User: An aspartate sits on a helix near the target's C-terminus, between a tyrosine one turn back and a leucine one turn on. The target is an archaeal nucleoside triphosphate pyrophosphatase, and the binder is a nanobody.

Target sequence: MQHLKFTLDLFEKSDVCFTTGLFVRILLASASERRGSILRERFSNVQQVALKGVDESVPREALSNQVQQVVTRKANAVKHTDEYDVVIVADTLVEDPDDAREALGKPTSKQEATTMLLRLRGCRHRVWSATMVHALGKWQTSVEYALVEIENFSDDDLIELIESESWVGKAGGYDLAGLMGQYATLVEGSEYTVLGFTQSSLDYLDDVQSLFSMNRS

Starting nanobody: QVQLQESGGGLVQPGGSLRLSCAASGGLLSTGVSSWVRQAPGEGREWVSSILSSGGETFYADSVKGRFTIARDNVKNTLYLLMDSLKSDDTAVYYCAKKTKIGIDEGRWHWGQGTQVTVSS

Here is the predicted structure of the unmutated complex.
């Protein structure tokens, strides 16, 4: 029942993967299918739940502050954090290309989606992500942006984007990994920031996984 | 390919101190978890301490908490283990280990050759 026996099993076999049958238990408190996909490519034990009733309203200010406020409220709303090795919350805002203190929200109609896509067409805009990771007894927070350029796509392309409904549930009416991605170029920052996670949070998660593989007591 | 070289081991009396160094080349220590692991005669390897790539947060085995300190110098690309209040139970070969990032190479652990620490009167 010794800490030593566990340690011995981890390091005596140079050709054996440490703790291959022991998986870090991760809670992703997000309804985003894209965020779920990103984590499942990296981790085998991801439970995903939607947060309900979180106030996402923010005052008109720098989007870095807006996204940090929302992600903090999400962190405060998560229940049962002690049941998981890692808990993740995230928020992503698409900056209005014409007003740096305003976000393009999730469109609620085809008309609203059309307006957002026309606002983005032929322009550069920032996408802000904040990620909070609870691991090792504490929360870590990061806030990052990416700069995205959208082609001046045709009116026929716009109709296709709208009719595909690829805009549903998406801030700014698009998903970089979806149909809109063919018109988007990442100018600055990480693609993961646009997809819904800060790059530094993904790096931190890799570190946490490495630490668990080294130390299991 | 990452290469690690430990130094600073030696013979020391109980209650004494040592500083171990691990010089890294072929990769930055700041890009993955770095660890110290020890192996006493006739025993398996025992994890001692780790430092994370991001933020430099540190972790210690219960047997060394309060006595050992792990540190990383990113300019020199060197990992340290400062050992105080040494006991005979600390006698071991001390290894430096570094994990590469997950990718094509699967994030392998790379190991140094070890440096001997002997605590004895």
């Amino acid at each position: 029942m010794q800490h030593l026996k566990f340690t011995l099993d981890l390091f005596e076999k140079s050709d054996v993967c440490f703790t291959t049958g022991l998986f870090v238990r991760i809670l992703l408190a997000s309804a985003s299918e894209r965020r779920g996909s990103i984590l499942r490519e990296r981790f085998s034990n991801v439970q995903q739940v939607a947060l309900k009733g979180v106030d996402e309203s923010v005052p008109r200010e720098a989007l870095s502050n807006q996204v940090q406020q929302v992600v903090t409220r999400k962190a405060n709303a998560v229940k049962h954090t002690d049941e998981y090795d890692v808990v993740i919350v995230a928020d992503t805002l698409v900056e209005d290309p014409d007003d740096a203190r305003e976000a393009l929200g999730k469109p609620t109609s085809k008309q609203e989606a059309t307006t957002m896509l026309l606002r983005l067409r032929g322009c550069r805009h920032r996408v802000w992500s904040a990620t909070m990771v609870h691991a090792l007894g504490k929360w870590q927070t990061s806030v990052e942006y990416a700069l995205v350029e959208i082609e001046n796509f045709s009116d026929d392309d716009l109709i296709e984007l709208i009719e595909s409904e690829s805009w549903v549930g998406k801030a700014g009416g698009y998903d970089l990994a979806g149909l809109m991605g063919q018109y988007a170029t990442l100018v600055e920052g990480s693609e993961y920031t646009v997809l819904g996670f800060t790059q530094s949070s993904l790096d931190y998660l890799d570190d946490v996984q490495s630490l668990f593989s080294m130390n299991r007591s | 390919q990452v290469q690690l070289q430990e130094s600073g081991g030696g013979l020391v009396q109980p209650g004494g101190s040592l500083r171990l160094s691990c010089a890294a080349s072929g990769g930055l220590l700041s890009t993955g978890v770095s660890s110290w692991v020890r192996q006493a005669p006739g025993e398996g390897r025992e994890w001692v301490s780790s430092i994370l790539s991001s933020g430099g947060e540190t972790f210690y085995a219960d047997s060394v908490k309060g006595r050992f300190t792990i540190a990383r110098d990113n300019v020199k690309n060197t990992l340290y283990l400062l050992m105080d209040s040494l006991k005979s139970d600390d006698t071991a070969v001390y290894y430096c280990a570094k994990k590469t990032k997950i990718g094509i190479d699967e994030g392998r652990w790379h190991w140094g050759q070890g440096t001997q620490v002997t605590v004895s009167s």

How should I read the variants?

Expert: Every structure and every verdict on binding comes from prediction, with nothing measured. Each variant mutates the running best and is compared with it. Residues are numbered sequentially along each chain, without an antibody numbering scheme.

User: What does S50R do in CDR2?

Expert: The starting nanobody has no reliable placement on the target, so S50 has no contacts to assign. Computed binding goes down. The variant's placement is also uncertain, leaving the cause unexplained.

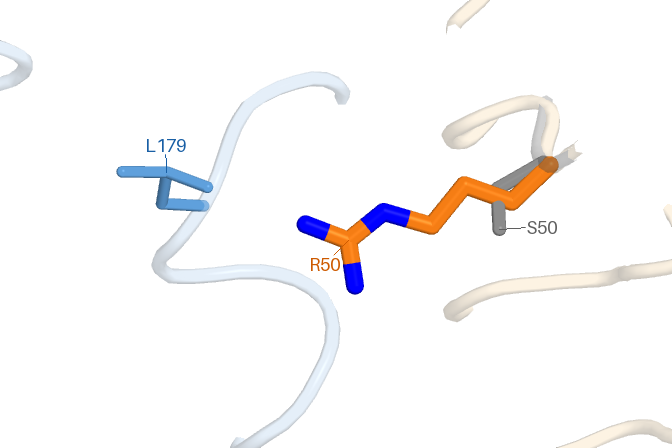
S50R near target L179, with the old side chain gray, the new one orange and the target's residues blue. Here and below, any dashes link polar atoms that lie close in one sampled model; the description keeps to bonds found in a majority of the models.

User: And S53Y, in the same loop?

Expert: S53 likewise has no defined partners. This variant is predicted to bind worse and still finds no settled position, so the start remains the running best.

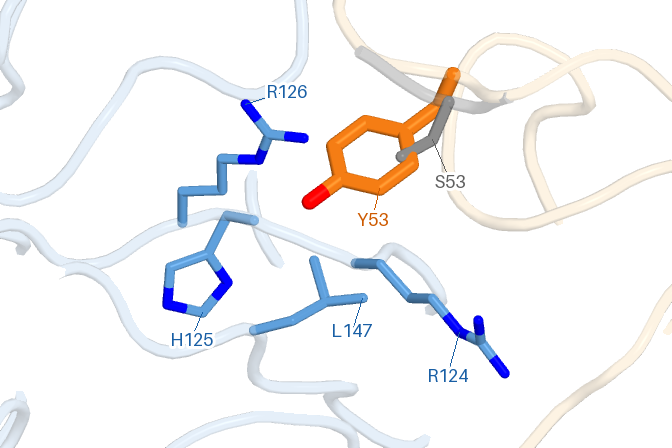
S53Y with target R124, H125, R126 and L147.

User: What about S54T next door?

Expert: S54's contacts are equally undefined. The modelled interface improves, and S54T is carried forward. The nanobody now takes a definite position, with T54 resting against target D203 and hydrogen bonding to target D207 through both backbone and side chain. Threonine keeps the hydroxyl and adds a methyl, which may supply packing and steady the loop.

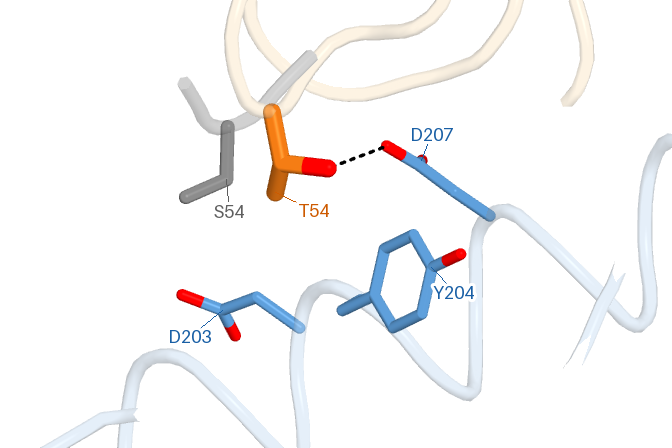
S54T with target D203, Y204 and D207.

User: How does L52R fare?

Expert: L52 in CDR2 lies against target D207 and L211. Computed binding drops sharply, and the docking becomes uncertain. Arginine could in principle pair with the aspartate, but burying a charge beside the target's leucine probably costs more than that would return.

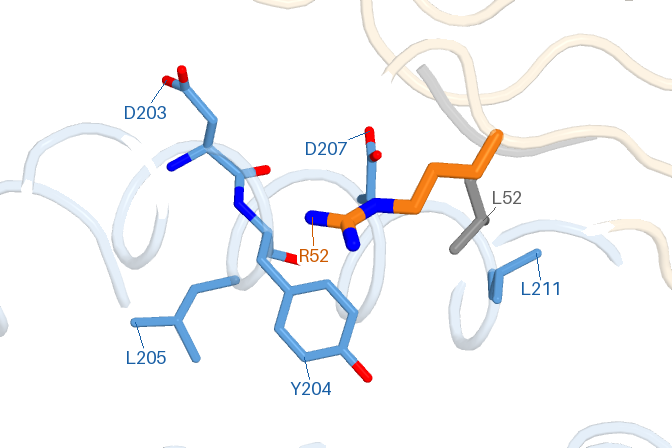
L52R with target D203, Y204, D207 and L211.

User: What does S53Y do with T54 present?

Expert: S53 now makes backbone and side-chain hydrogen bonds to target D207. The mutation is predicted to be strongly deleterious, with no dependable pose. Tyrosine has a hydroxyl too, but likely holds it too far out to replace serine's.

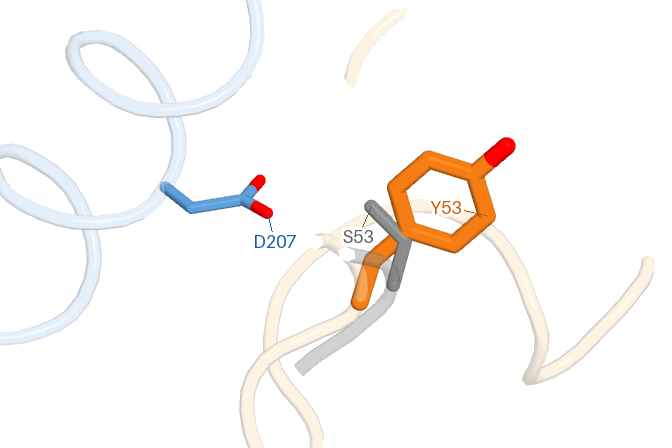
S53Y beside target D207.

User: And V33R in CDR1?

Expert: V33 sits against target D207 and S210. The variant is predicted to bind far worse. Its contacts cannot be assigned, but a space that suits compact valine may leave arginine no room against the helix.

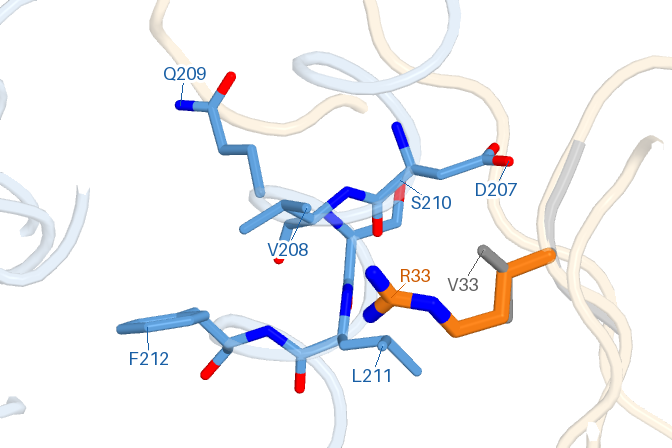
V33R with target residues D207 through F212.

User: What happens with E57N?

Expert: E57 in CDR2 forms a salt bridge with target K138. The modelled interface deteriorates greatly, and the placement is no longer clear. Asparagine is shorter and neutral, so losing the charge pair is the likely cause.

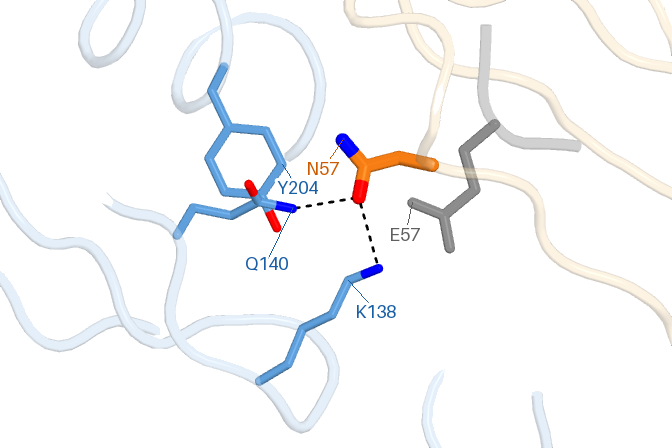
E57N with target K138, Q140 and Y204.

User: What about I102L in CDR3?

Expert: I102 only grazes target R42, D206 and Q209. The swap is expected to hurt, and it leaves the pose unresolved. Such light contacts do not explain this, though isoleucine's branching near the backbone may help shape the loop.

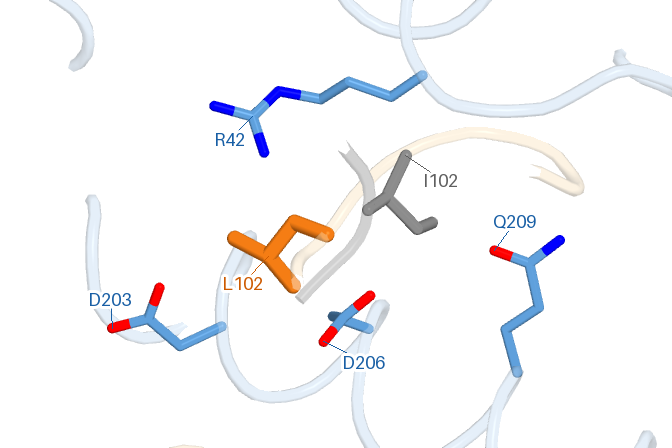
I102L with target R42, D203, D206 and Q209.

User: How about L52F?

Expert: L52 still touches target D207 and L211. Computed binding goes up, and L52F joins S54T in the running best. F52 keeps both partners and adds target L136, Y204 and V208, while the nanobody shifts and its W47 meets target N215. The larger ring appears to fill a mostly hydrophobic patch that leucine only partly covers.

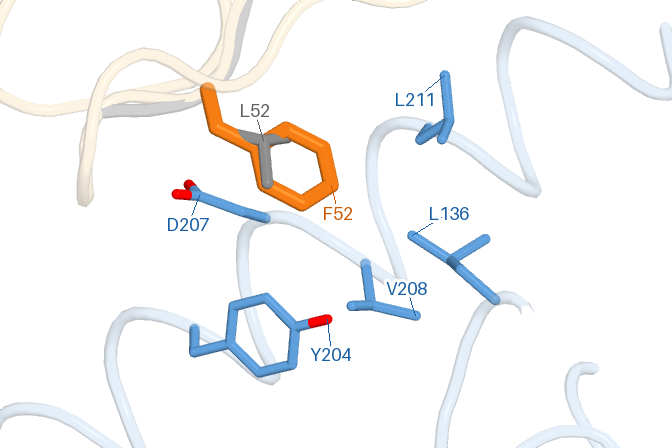
L52F with target L136, Y204, D207, V208 and L211.

User: What does G107V do?

Expert: G107 in CDR3 has no consistent target partner. The mutation is predicted to be deleterious. V107 brushes target C17, F18 and T19 in a shifted pose, where binder T54 meets target Y204 and binder K101 hydrogen bonds to target Q209 and the R42 backbone. However, framework residues V37 and W111 lose target M214, a hydrophobic loss that may outweigh the gains.

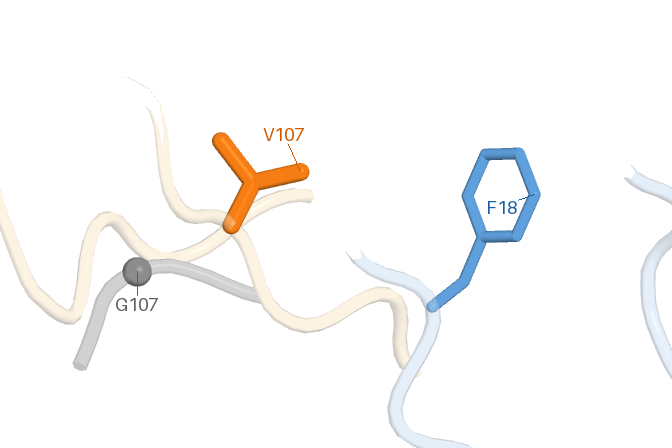
G107V near target F18.

User: And S35R?

Expert: S35 in CDR1 lies against target M214. Computed binding falls steeply, and no convincing arrangement emerges. Serine probably leaves room for the methionine, which a long, charged side chain would crowd out.

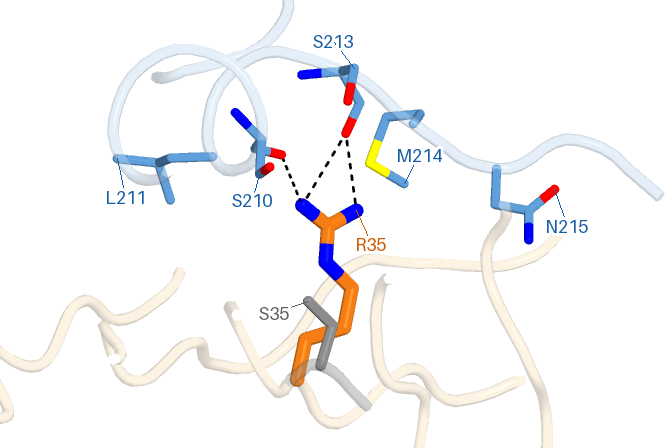
S35R with target S210, L211, S213, M214 and N215.

User: How does F52H compare?

Expert: F52 contacts target L136, Y204, D207, V208 and L211. The histidine variant is predicted to bind much worse and cannot be placed reliably. A ring alone seems insufficient, since this smaller, more polar one is a poor match for hydrophobic neighbours.

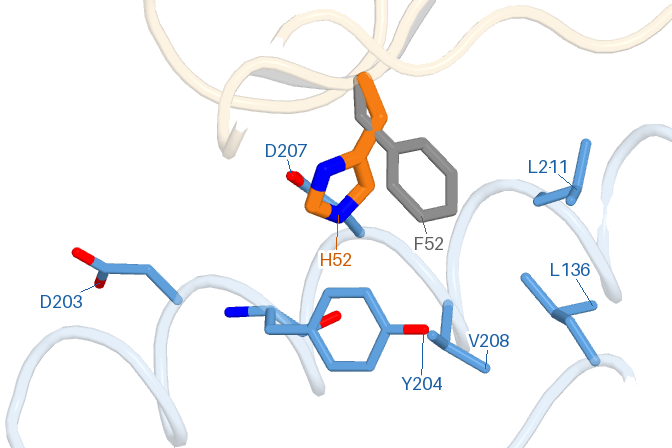
F52H with target L136, Y204, D207, V208 and L211.

User: What about G32A in CDR1?

Expert: G32 makes only glancing contact with target D207. The modelled interface probably deteriorates, so glycine stays. As the pose moves, A32 meets target D206 and binder T54 meets target Y204, but binder V33 loses target D207. The added methyl may nudge its neighbour off the helix.

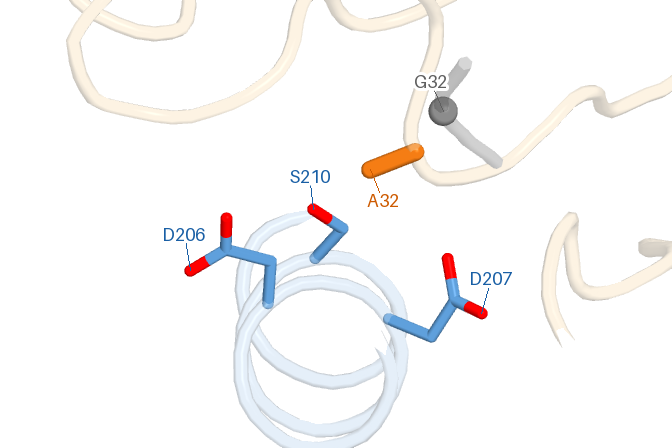
G32A with target D206, D207 and S210.

User: And K99D in CDR3?

Expert: K99 touches target S210 and hydrogen bonds to it. The mutation is predicted to be beneficial and enters the running best alongside S54T and L52F. D99 keeps both interactions, and the gains appear elsewhere as the pose adjusts: binder K101 settles against target D206, and binder I104 and D105 against target F43. A shorter, acidic residue may position the loop better, perhaps by easing repulsion among the nanobody's nearby lysines.

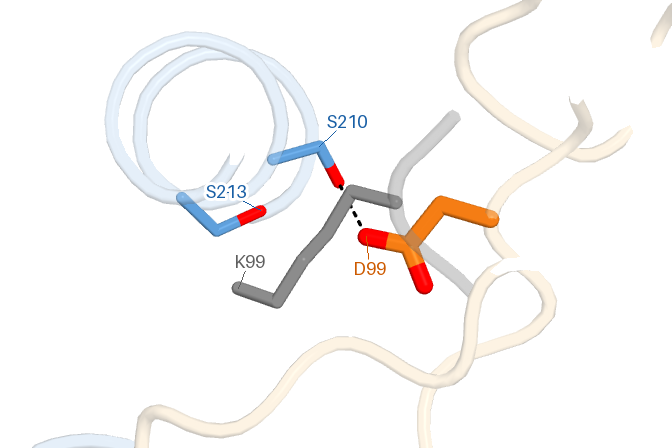
K99D with target S210 and S213.

User: What happens with F52K?

Expert: F52 still covers target L136, Y204, D207, V208 and L211. Lysine is expected to hurt badly, and its variant has no well-defined docking. As with arginine and histidine, the likely problem is a polar group on a largely nonpolar patch.

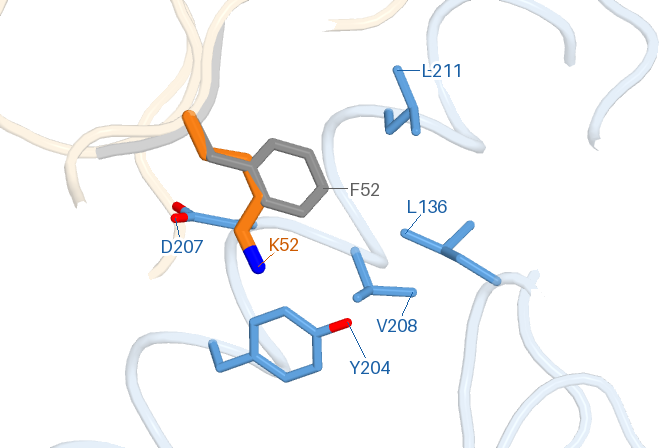
F52K with target L136, Y204, D207, V208 and L211.

User: How does D99L fare?

Expert: D99 rests on target S210 and hydrogen bonds to it. Computed binding goes down. L99 touches target L22 and S210 without that bond, and the pose shifts. Binder T54 gains target Y204, and binder K101 gains target L22 and a hydrogen bond to the R42 backbone. Meanwhile, binder W47 loses target M214, and binder D105 loses target F43 and its bond to the S44 backbone. This suggests that position 99 needs a short polar group to keep CDR3 seated.

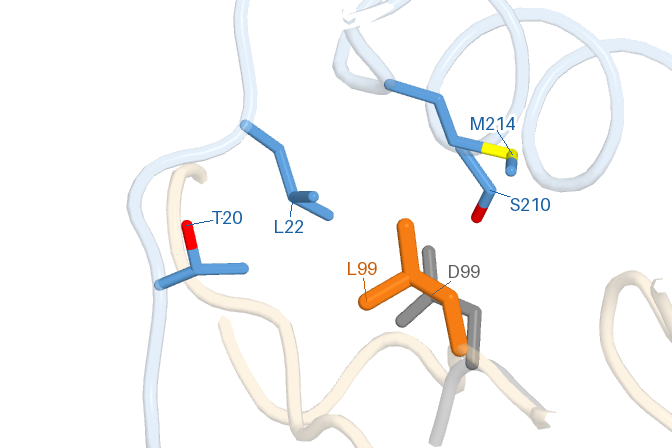
D99L with target T20, L22, S210 and M214.

User: Which design is best overall?

Expert: The one carrying L52F, S54T and K99D. It is predicted to bind far better than the start, with moderate confidence in its modelled interface.

Its sequence: QVQLQESGGGLVQPGGSLRLSCAASGGLLSTGVSSWVRQAPGEGREWVSSIFSTGGETFYADSVKGRFTIARDNVKNTLYLLMDSLKSDDTAVYYCAKDTKIGIDEGRWHWGQGTQVTVSS

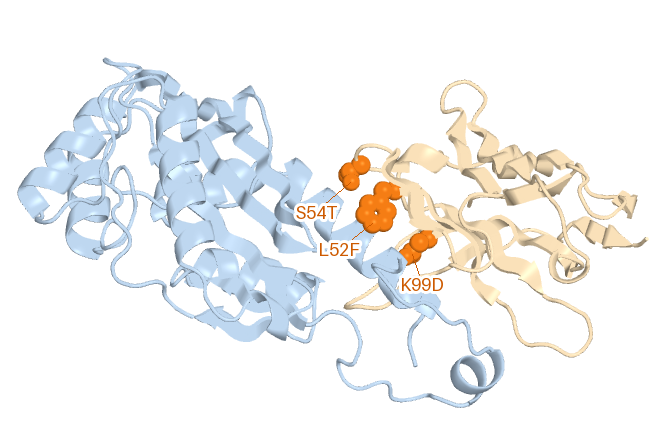
The whole complex, with the target pale blue, the binder pale orange and the side chains changed by L52F, S54T and K99D as orange spheres.

User: So what does this target want from a binder?

Expert: The predictions favor small hydroxyl residues, S53 and T54, bonding to target D207, with compact V33 alongside. They favor phenylalanine at binder position 52, sharing target L136 and L211 with binder F59, and an acid at 57 facing target K138. Target M214 is best served by a small residue at binder position 35, amid the nanobody's hydrophobic V37, W47, W109 and W111.

In CDR3, they favor aspartate at 99 bonding to target S210. Binder K101 engages target D206 and S210, and binder I104 and D105 cover target R42 to S44, although no variant tests those three binder positions.

The predictions argue against polar or charged groups at binder position 52, bulky residues at 33, 35 and 53, and losing the charge at 57. They also favor keeping I102, G107 and probably G32, even though these touch the target little or not at all.